# Design review: a minibinder against CPXCG motif-containing cysteine-rich protein

Target, CPXCG motif-containing cysteine-rich protein: MNELTETIIECPYCGESAEVLINPEDAQQSYIEDCQVCCKPITFVVTEANNGDLSVAVYSENDTY

Starting binder: PNPPPSGVSEAEVRYLISRIDEIIKDLENLKGLHKKFANAYNILKIYKELLKEPPSEMLVLRIEGAFKKYKKVRKLVLGQ

The predicted pose of the binder on its target:
């Protein structure tokens, strides 16, 4: 039984696509995960819809969100 | 009124090092099973070295993110 969702993001610094893992535990919080290509810190913001679907937005350190 | 705390306390640093050591010990046995475990092992060793100097708040957040990723990778690979 696996609660993890794989999703694809684009690094806001280098533009490379990456598969990342998110789960409902991540909802309503932000956290940092480094890009596996350029090593810069990506801010992840995860939201959970009323039906339980998860979405993720990614930001660089220079973004305002 | 109390001023806001500045910087990262020594107690927080000791907590981070202790947690990193626990995870590294677990990963010694797992790093050969999956690339994601090997990656986690390598980055946490780097972070442990960086904690020999007082860390920025950003470094603390990156380390805490690595803890979160470790839990996810363990769940993905081992079903825990």
């Amino acid at each position: 039984m696996n609660e993890l969702t794989e999703t694809i993001i684009e690094c806001p610094y280098c533009g490379e696509s990456a598969e990342v893992l998110i789960n409902p535990e991540d909802a309503q919080q932000s956290y940092i995960e480094d890009c596996q290509v350029c090593c810069k810190p990506i801010t992840f913001v995860v939201t959970e819809a009323n039906n339980g679907d998860l979405s993720v937005a990614v930001y660089s350190e220079n973004d305002t969100y | 009124p109390n001023p806001p705390p500045s910087g990262v306390s020594e107690a927080e640093v000791r907590y981070l090092i202790s947690r990193i050591d626990e995870i590294i010990k677990d990963l010694e046995n797992l790093k050969g099973l999956h690339k994601k475990f090997a990656n986690a092992y390598n980055i946490l060793k780097i972070y442990k070295e960086l904690l020999k100097e007082p860390p920025s708040e950003m470094l603390v957040l990156r380390i805490e993110g690595a803890f979160k990723k470790y839990k996810k990778v363990r769940k993905l690979v081992l079903g825990q």

All structures were modelled, and their effects on binding were computed rather than measured.

## 1. R62→W + K72→H + K75→H + L76→H

On binder helix 3, R62 lay against target I32 and P41, salt-bridged D34 and hydrogen-bonded to the C39 backbone. Binder K72 engaged target L4, L21, D26 and Y31, while K75 met E3 and L4, and L76 met L21. Predicted affinity fell sharply relative to the starting design, which remained the incumbent. No reliable pose emerged, plausibly because three salt-bridging side chains were removed together.

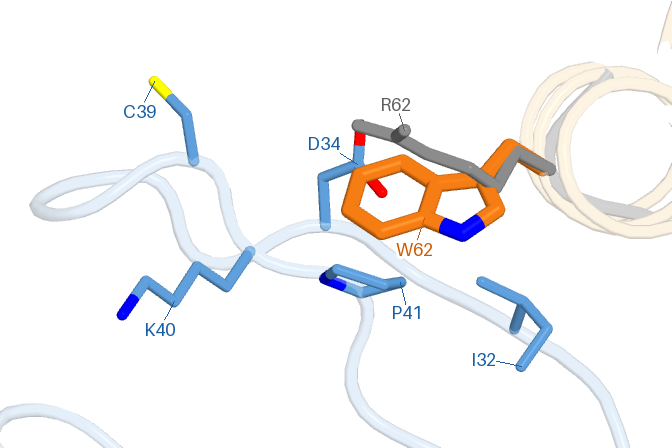
R62→W overlaid on the earlier pose, with the old side chain gray, the new one orange and target I32, D34, C39, K40 and P41 blue. Dashes in these pictures mark polar contacts in a single prediction; the text counts only contacts that most of the models share.

## 2. M58→T + E64→Q + L76→K + V77→I

Of these helix 3 residues, only L76 touched the target steadily, at L21. The prediction was that binding went down. K76 kept that contact and paired with target E6, and T58 grazed target I32, but binder K75 lost its bridge to target E3. No single mutation could be blamed.

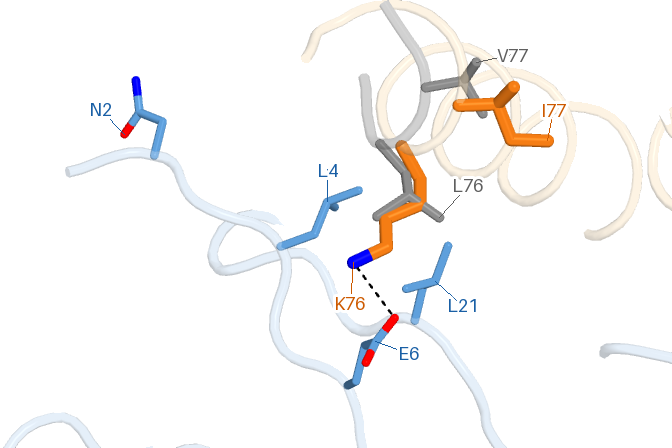
L76→K and V77→I with target N2, L4, E6 and L21.

## 3. R62→K

This step changed only the arginine spanning target I32, D34, C39 and P41. Introduced into the incumbent, it produced a large predicted loss in binding. The binder could not be placed with confidence. Positive charge alone was evidently insufficient, perhaps because lysine lacks arginine's flat, multiply hydrogen-bonding tip.

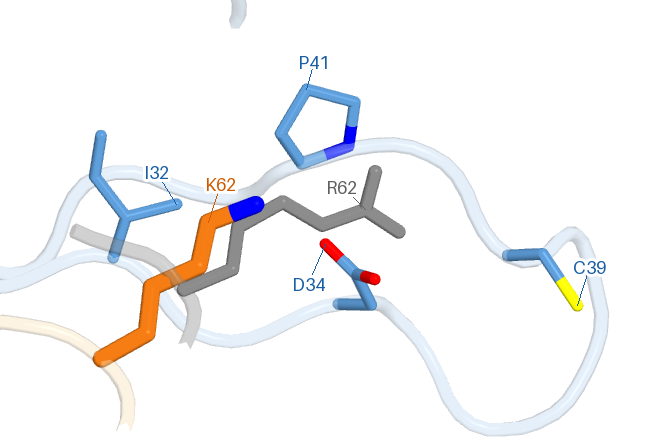
R62→K with target I32, D34, C39 and P41.

## 4. K69→R

K69, on helix 3, rested against target E33 and formed a salt bridge with it. The mutation greatly weakened modelled affinity. No dependable pose remained despite the conserved charge, suggesting that the bulkier arginine fitted poorly here.

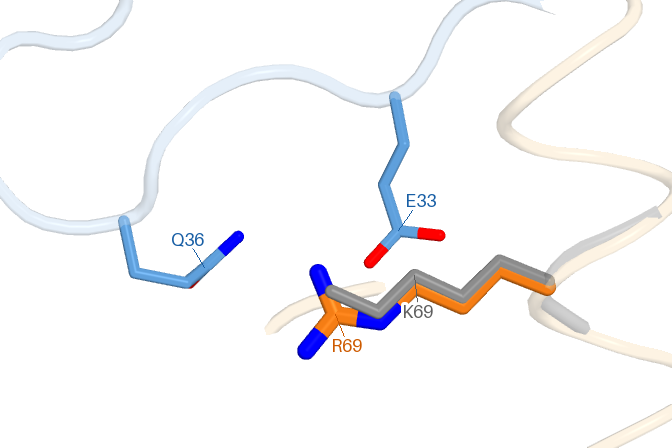
K69→R overlaid on the earlier pose, with target E33 and Q36.

## 5. Y47→W + L61→A + K69→R + L76→Y

Y47, on helix 2, hydrogen-bonded to target D34. On helix 3, L61 brushed target I32, K69 paired with E33 and L76 leaned on L21. The combination was predicted to be strongly unfavorable for binding. It gave no convincing complex, and K69→R, already damaging alone, may have been enough to explain that.

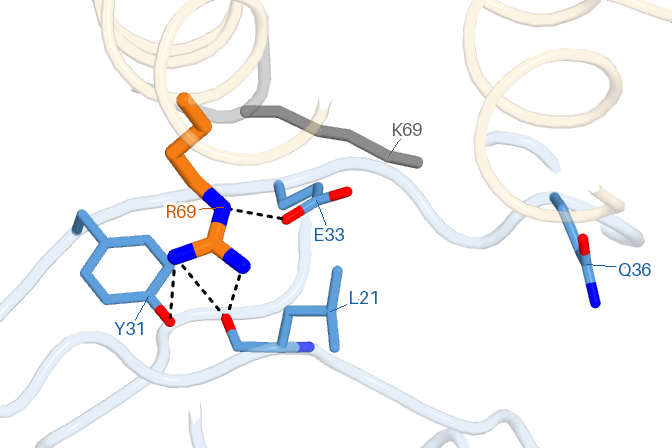
K69→R with target L21, Y31, E33 and Q36.

## 6. N39→K + L61→F + G65→D + K68→S

N39, on helix 2, lightly touched target Q36. On helix 3, L61 and G65 skimmed target I32, while K68 bridged to D26 and lay against Y31. Computed affinity dropped far below the incumbent's. Without a trustworthy pose the cause stayed uncertain, though losing the bridge and crowding position 65 were both candidates.

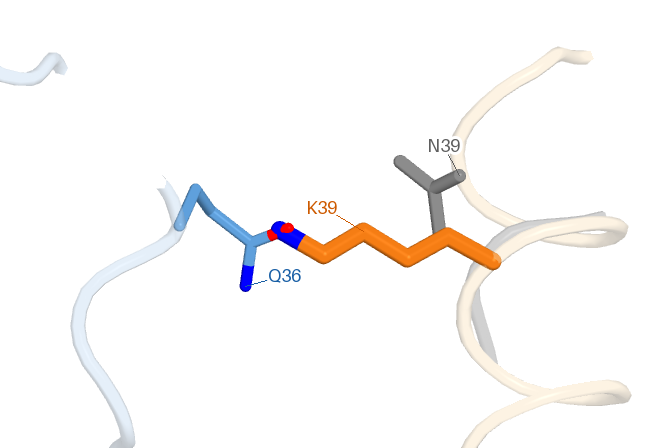
N39→K overlaid on the earlier pose, with target Q36.

## 7. Y47→L

This step replaced the helix 2 tyrosine that hydrogen-bonded to target D34. Predicted binding went up, and the variant became the incumbent. L47 made little contact with D34, and binder K75 lost its bridge to target E3, but binder N39 and I43 now packed against target Q36 and D34, respectively. The smaller side chain probably let helix 2 settle closer.

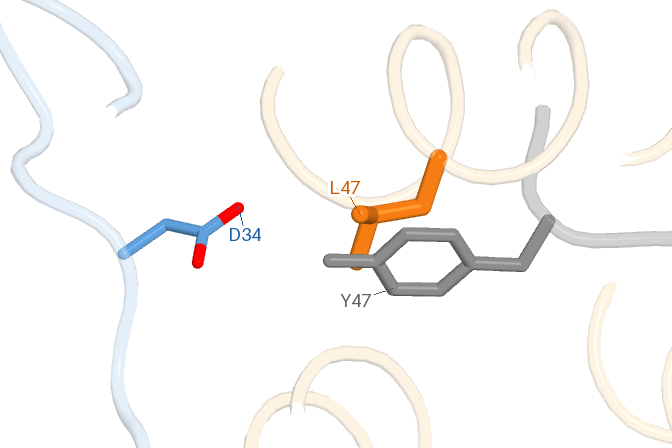
Y47→L with target D34.

## 8. R62→H

In the new incumbent, R62 still contacted target I32, D34, C39 and P41. Histidine there produced a steep loss in computed binding. No clear docking arrangement was found. Being shorter and mostly uncharged, histidine likely could not sustain the salt bridge.

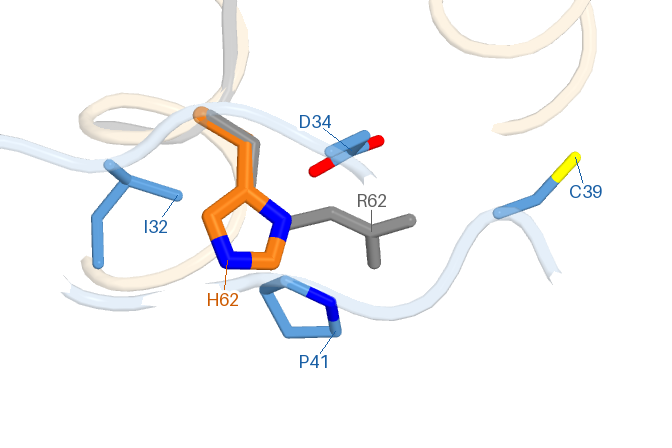
R62→H overlaid on the earlier pose, with target I32, D34, C39 and P41.

## 9. K35→R + I46→V + L47→R + Q80→I

On helix 2, K35 grazed target E19, I46 packed against C39 and L47 brushed D34, while the binder's terminal Q80 had no lasting contact. The set severely weakened predicted affinity. R47 gained a bridge to target D34, and binder M58 and L61 gained packing, but N39, I43 and V46 lost their hold on target Q36, D34 and C39. Those helix 2 losses apparently outweighed the gains.

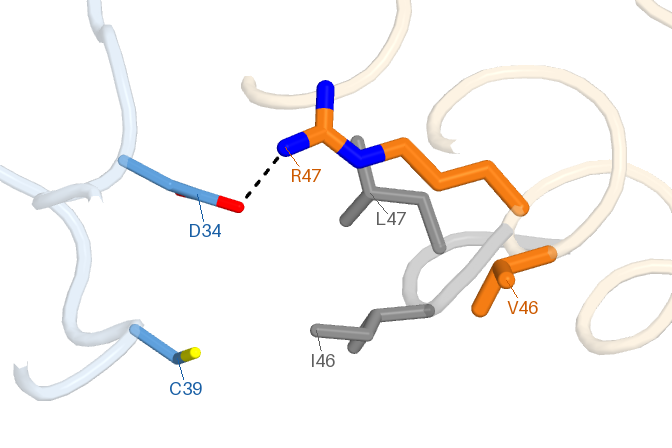
L47→R and I46→V with target D34 and C39.

## 10. I43→K + R62→H + K68→Y + K72→I

Binder I43 and R62 both contacted target D34, while K68 and K72 shared target D26 and Y31. These mutations were highly unfavorable for modelled binding. No credible pose resulted. R62→H had already done that alone, so the effect of removing both lysines could not be separated out.

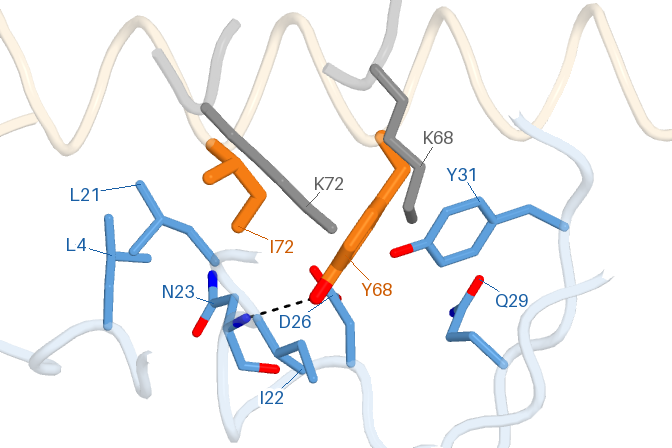
K72→I and K68→Y with target residues including L4, L21, D26 and Y31.

## 11. R62→K

The arginine bridging to target D34 was again changed to lysine, now with L47 present. Expected affinity decreased sharply against the incumbent. As in step 3, the pose was unresolved, suggesting that the added helix 2 packing had not relieved the need for arginine.

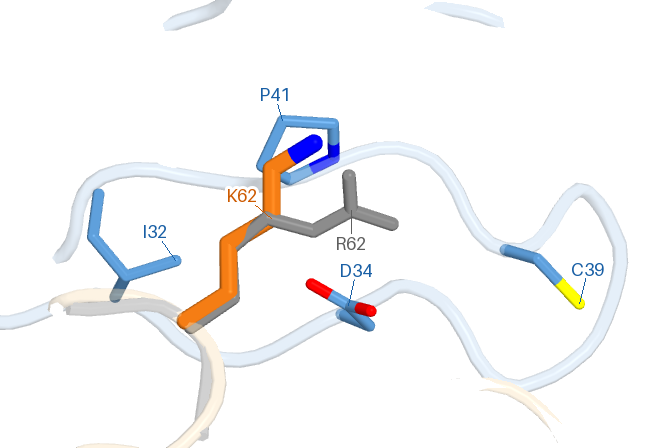
R62→K overlaid on the earlier pose, with target I32, D34, C39 and P41.

## 12. A11→E

A11, on helix 1, had no consistent contact with the target. Predicted binding was essentially flat, and the incumbent stayed. E11 found no partner either, presumably because it lay too far from the interface.

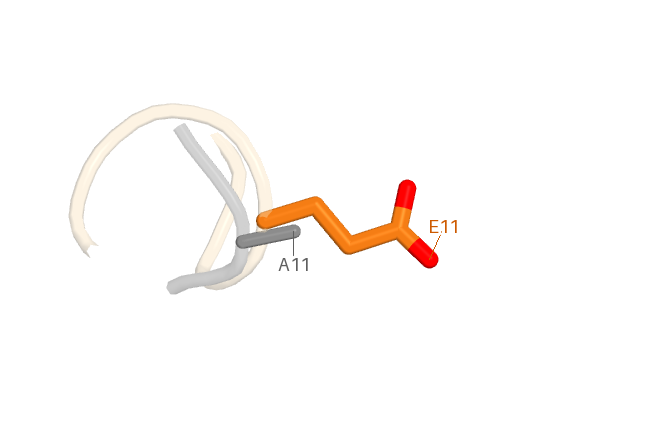
A11→E, with no target residue near enough to draw.

## 13. N39→S

Binder N39 hydrogen-bonded to target Q36 and packed against it. The mutation produced little net change in computed binding and was not kept. S39 scarcely reached Q36, which suggested that the asparagine's contacts contributed little by themselves.

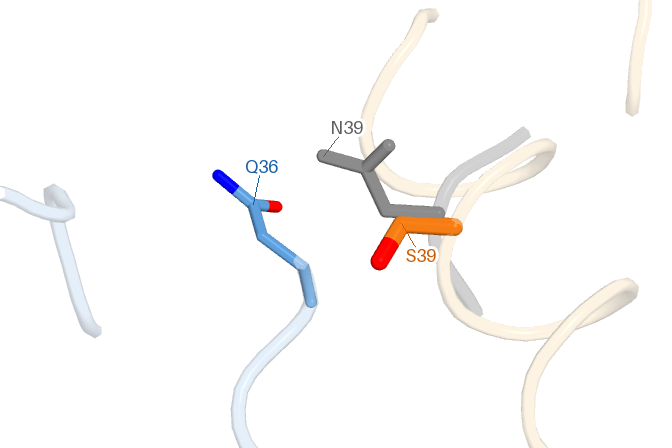
N39→S with target Q36.

## 14. M58→T

M58, on helix 3, rested on target I32 in the incumbent. Threonine left predicted affinity about as it was, so methionine stayed. T58 only brushed I32, but binder L61 now packed there and may have compensated.

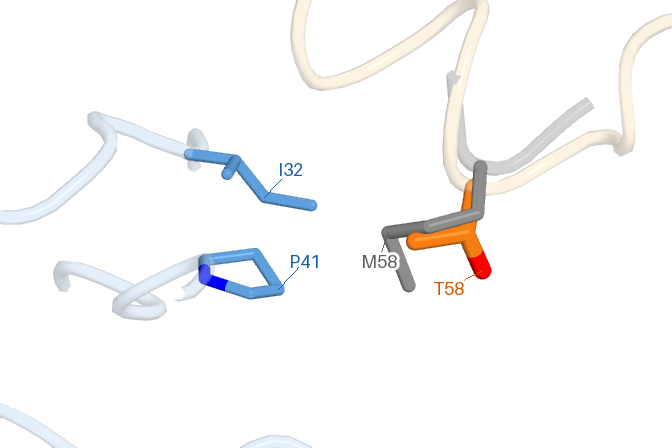
M58→T with target I32 and P41.

## 15. G65→M

G65, on helix 3, made glancing contact with target I32. Methionine was predicted to be very unfavorable for binding. The variant had no well-defined pose, like the one carrying G65→D in step 6. The helix probably passed too close to the target here to admit a sizeable side chain.

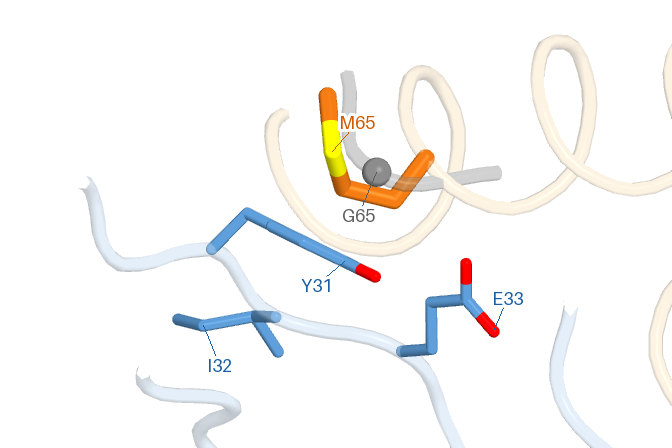
G65→M with target Y31, I32 and E33.

## 16. N39→S + I43→E + I46→D + L47→N

Along helix 2, N39 engaged target Q36, I43 and I46 lay against D34 and C39, and L47 grazed D34. Modelled affinity decreased relative to the incumbent. S39, D46 and N47 made only marginal contacts. E43 packed against target D34 and hydrogen-bonded to its backbone, but brought two negative charges together. Repulsion and thinner packing were the likely costs.

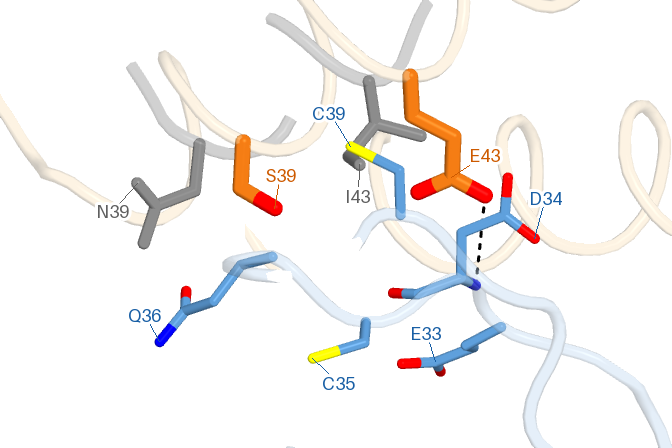
I43→E and N39→S with target E33, D34, C35, Q36 and C39.

## 17. P1→S + I43→R + K75→L + L76→K

The binder's terminal P1 had no stable contact. I43 packed against target D34, K75 against target N2 and L4, and L76 against target L21. The prediction was that binding went up, and this variant became the incumbent.

R43 salt-bridged target D34 and packed against both D34 and C39. L75 preserved the lysine's packing, and K76 added a bridge to target E6 while keeping L21. Binder M58 gained contact with target P41, and S1 remained unengaged. The new charge pairs probably helped, but no mutation was isolated, and L76→K had also been in the set that lost in step 2.

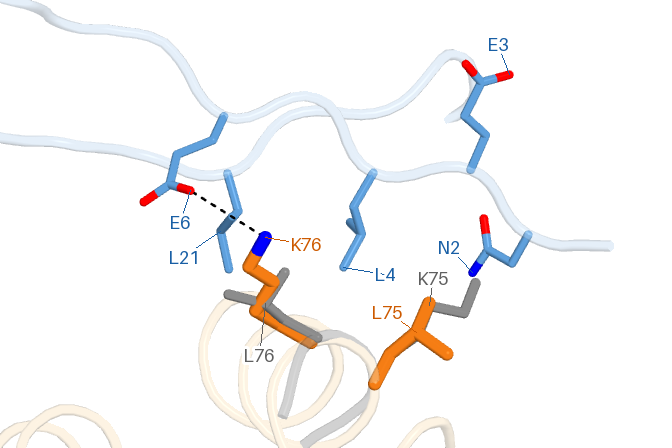
K75→L and L76→K with target N2, E3, L4, E6 and L21.

## What the target wanted from a binder

The best design came from step 17 and carried P1→S + I43→R + Y47→L + K75→L + L76→K. Its predicted binding was far better than the starting design's, and its interface was modelled with confidence.

Final binder: SNPPPSGVSEAEVRYLISRIDEIIKDLENLKGLHKKFANAYNRLKILKELLKEPPSEMLVLRIEGAFKKYKKVRLKVLGQ

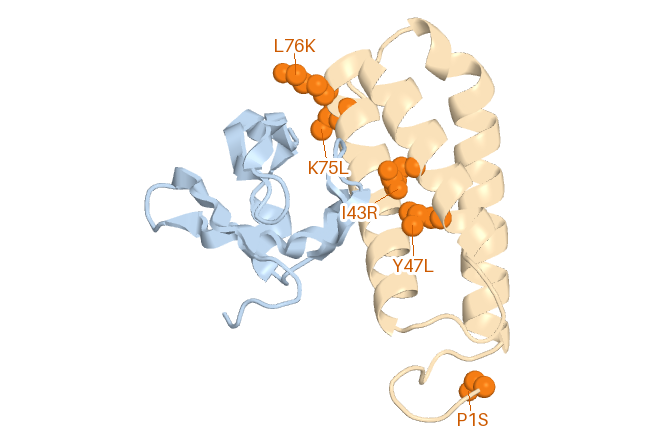
The final complex, with the target pale blue, the binder pale orange and side chains changed from the start as orange spheres.

The predictions favored basic side chains that paired with the target's acidic residues while packing against its surface. Helix 3 carried most of the interface. It needed arginine at 62, facing target I32, D34 and P41, and did better with glycine than methionine at 65 and with lysine than arginine at 69, beside target E33. Binder K68 and K72 held target D26 and Y31, though neither was tested alone. In the best combination, leucine at 75 covered target N2 and L4, and lysine at 76 reached E6 and L21.

On helix 2, the predictions preferred leucine to tyrosine at 47 and, as part of a set, arginine at 43 beside target D34. Both sets that gave up I46 fared worse, whereas binder positions 11, 39 and 58 tolerated the single mutations tried. The computed results argued against replacing R62, adding bulk at 65, putting acidic residues near target D34, or assuming that lysine and arginine were interchangeable.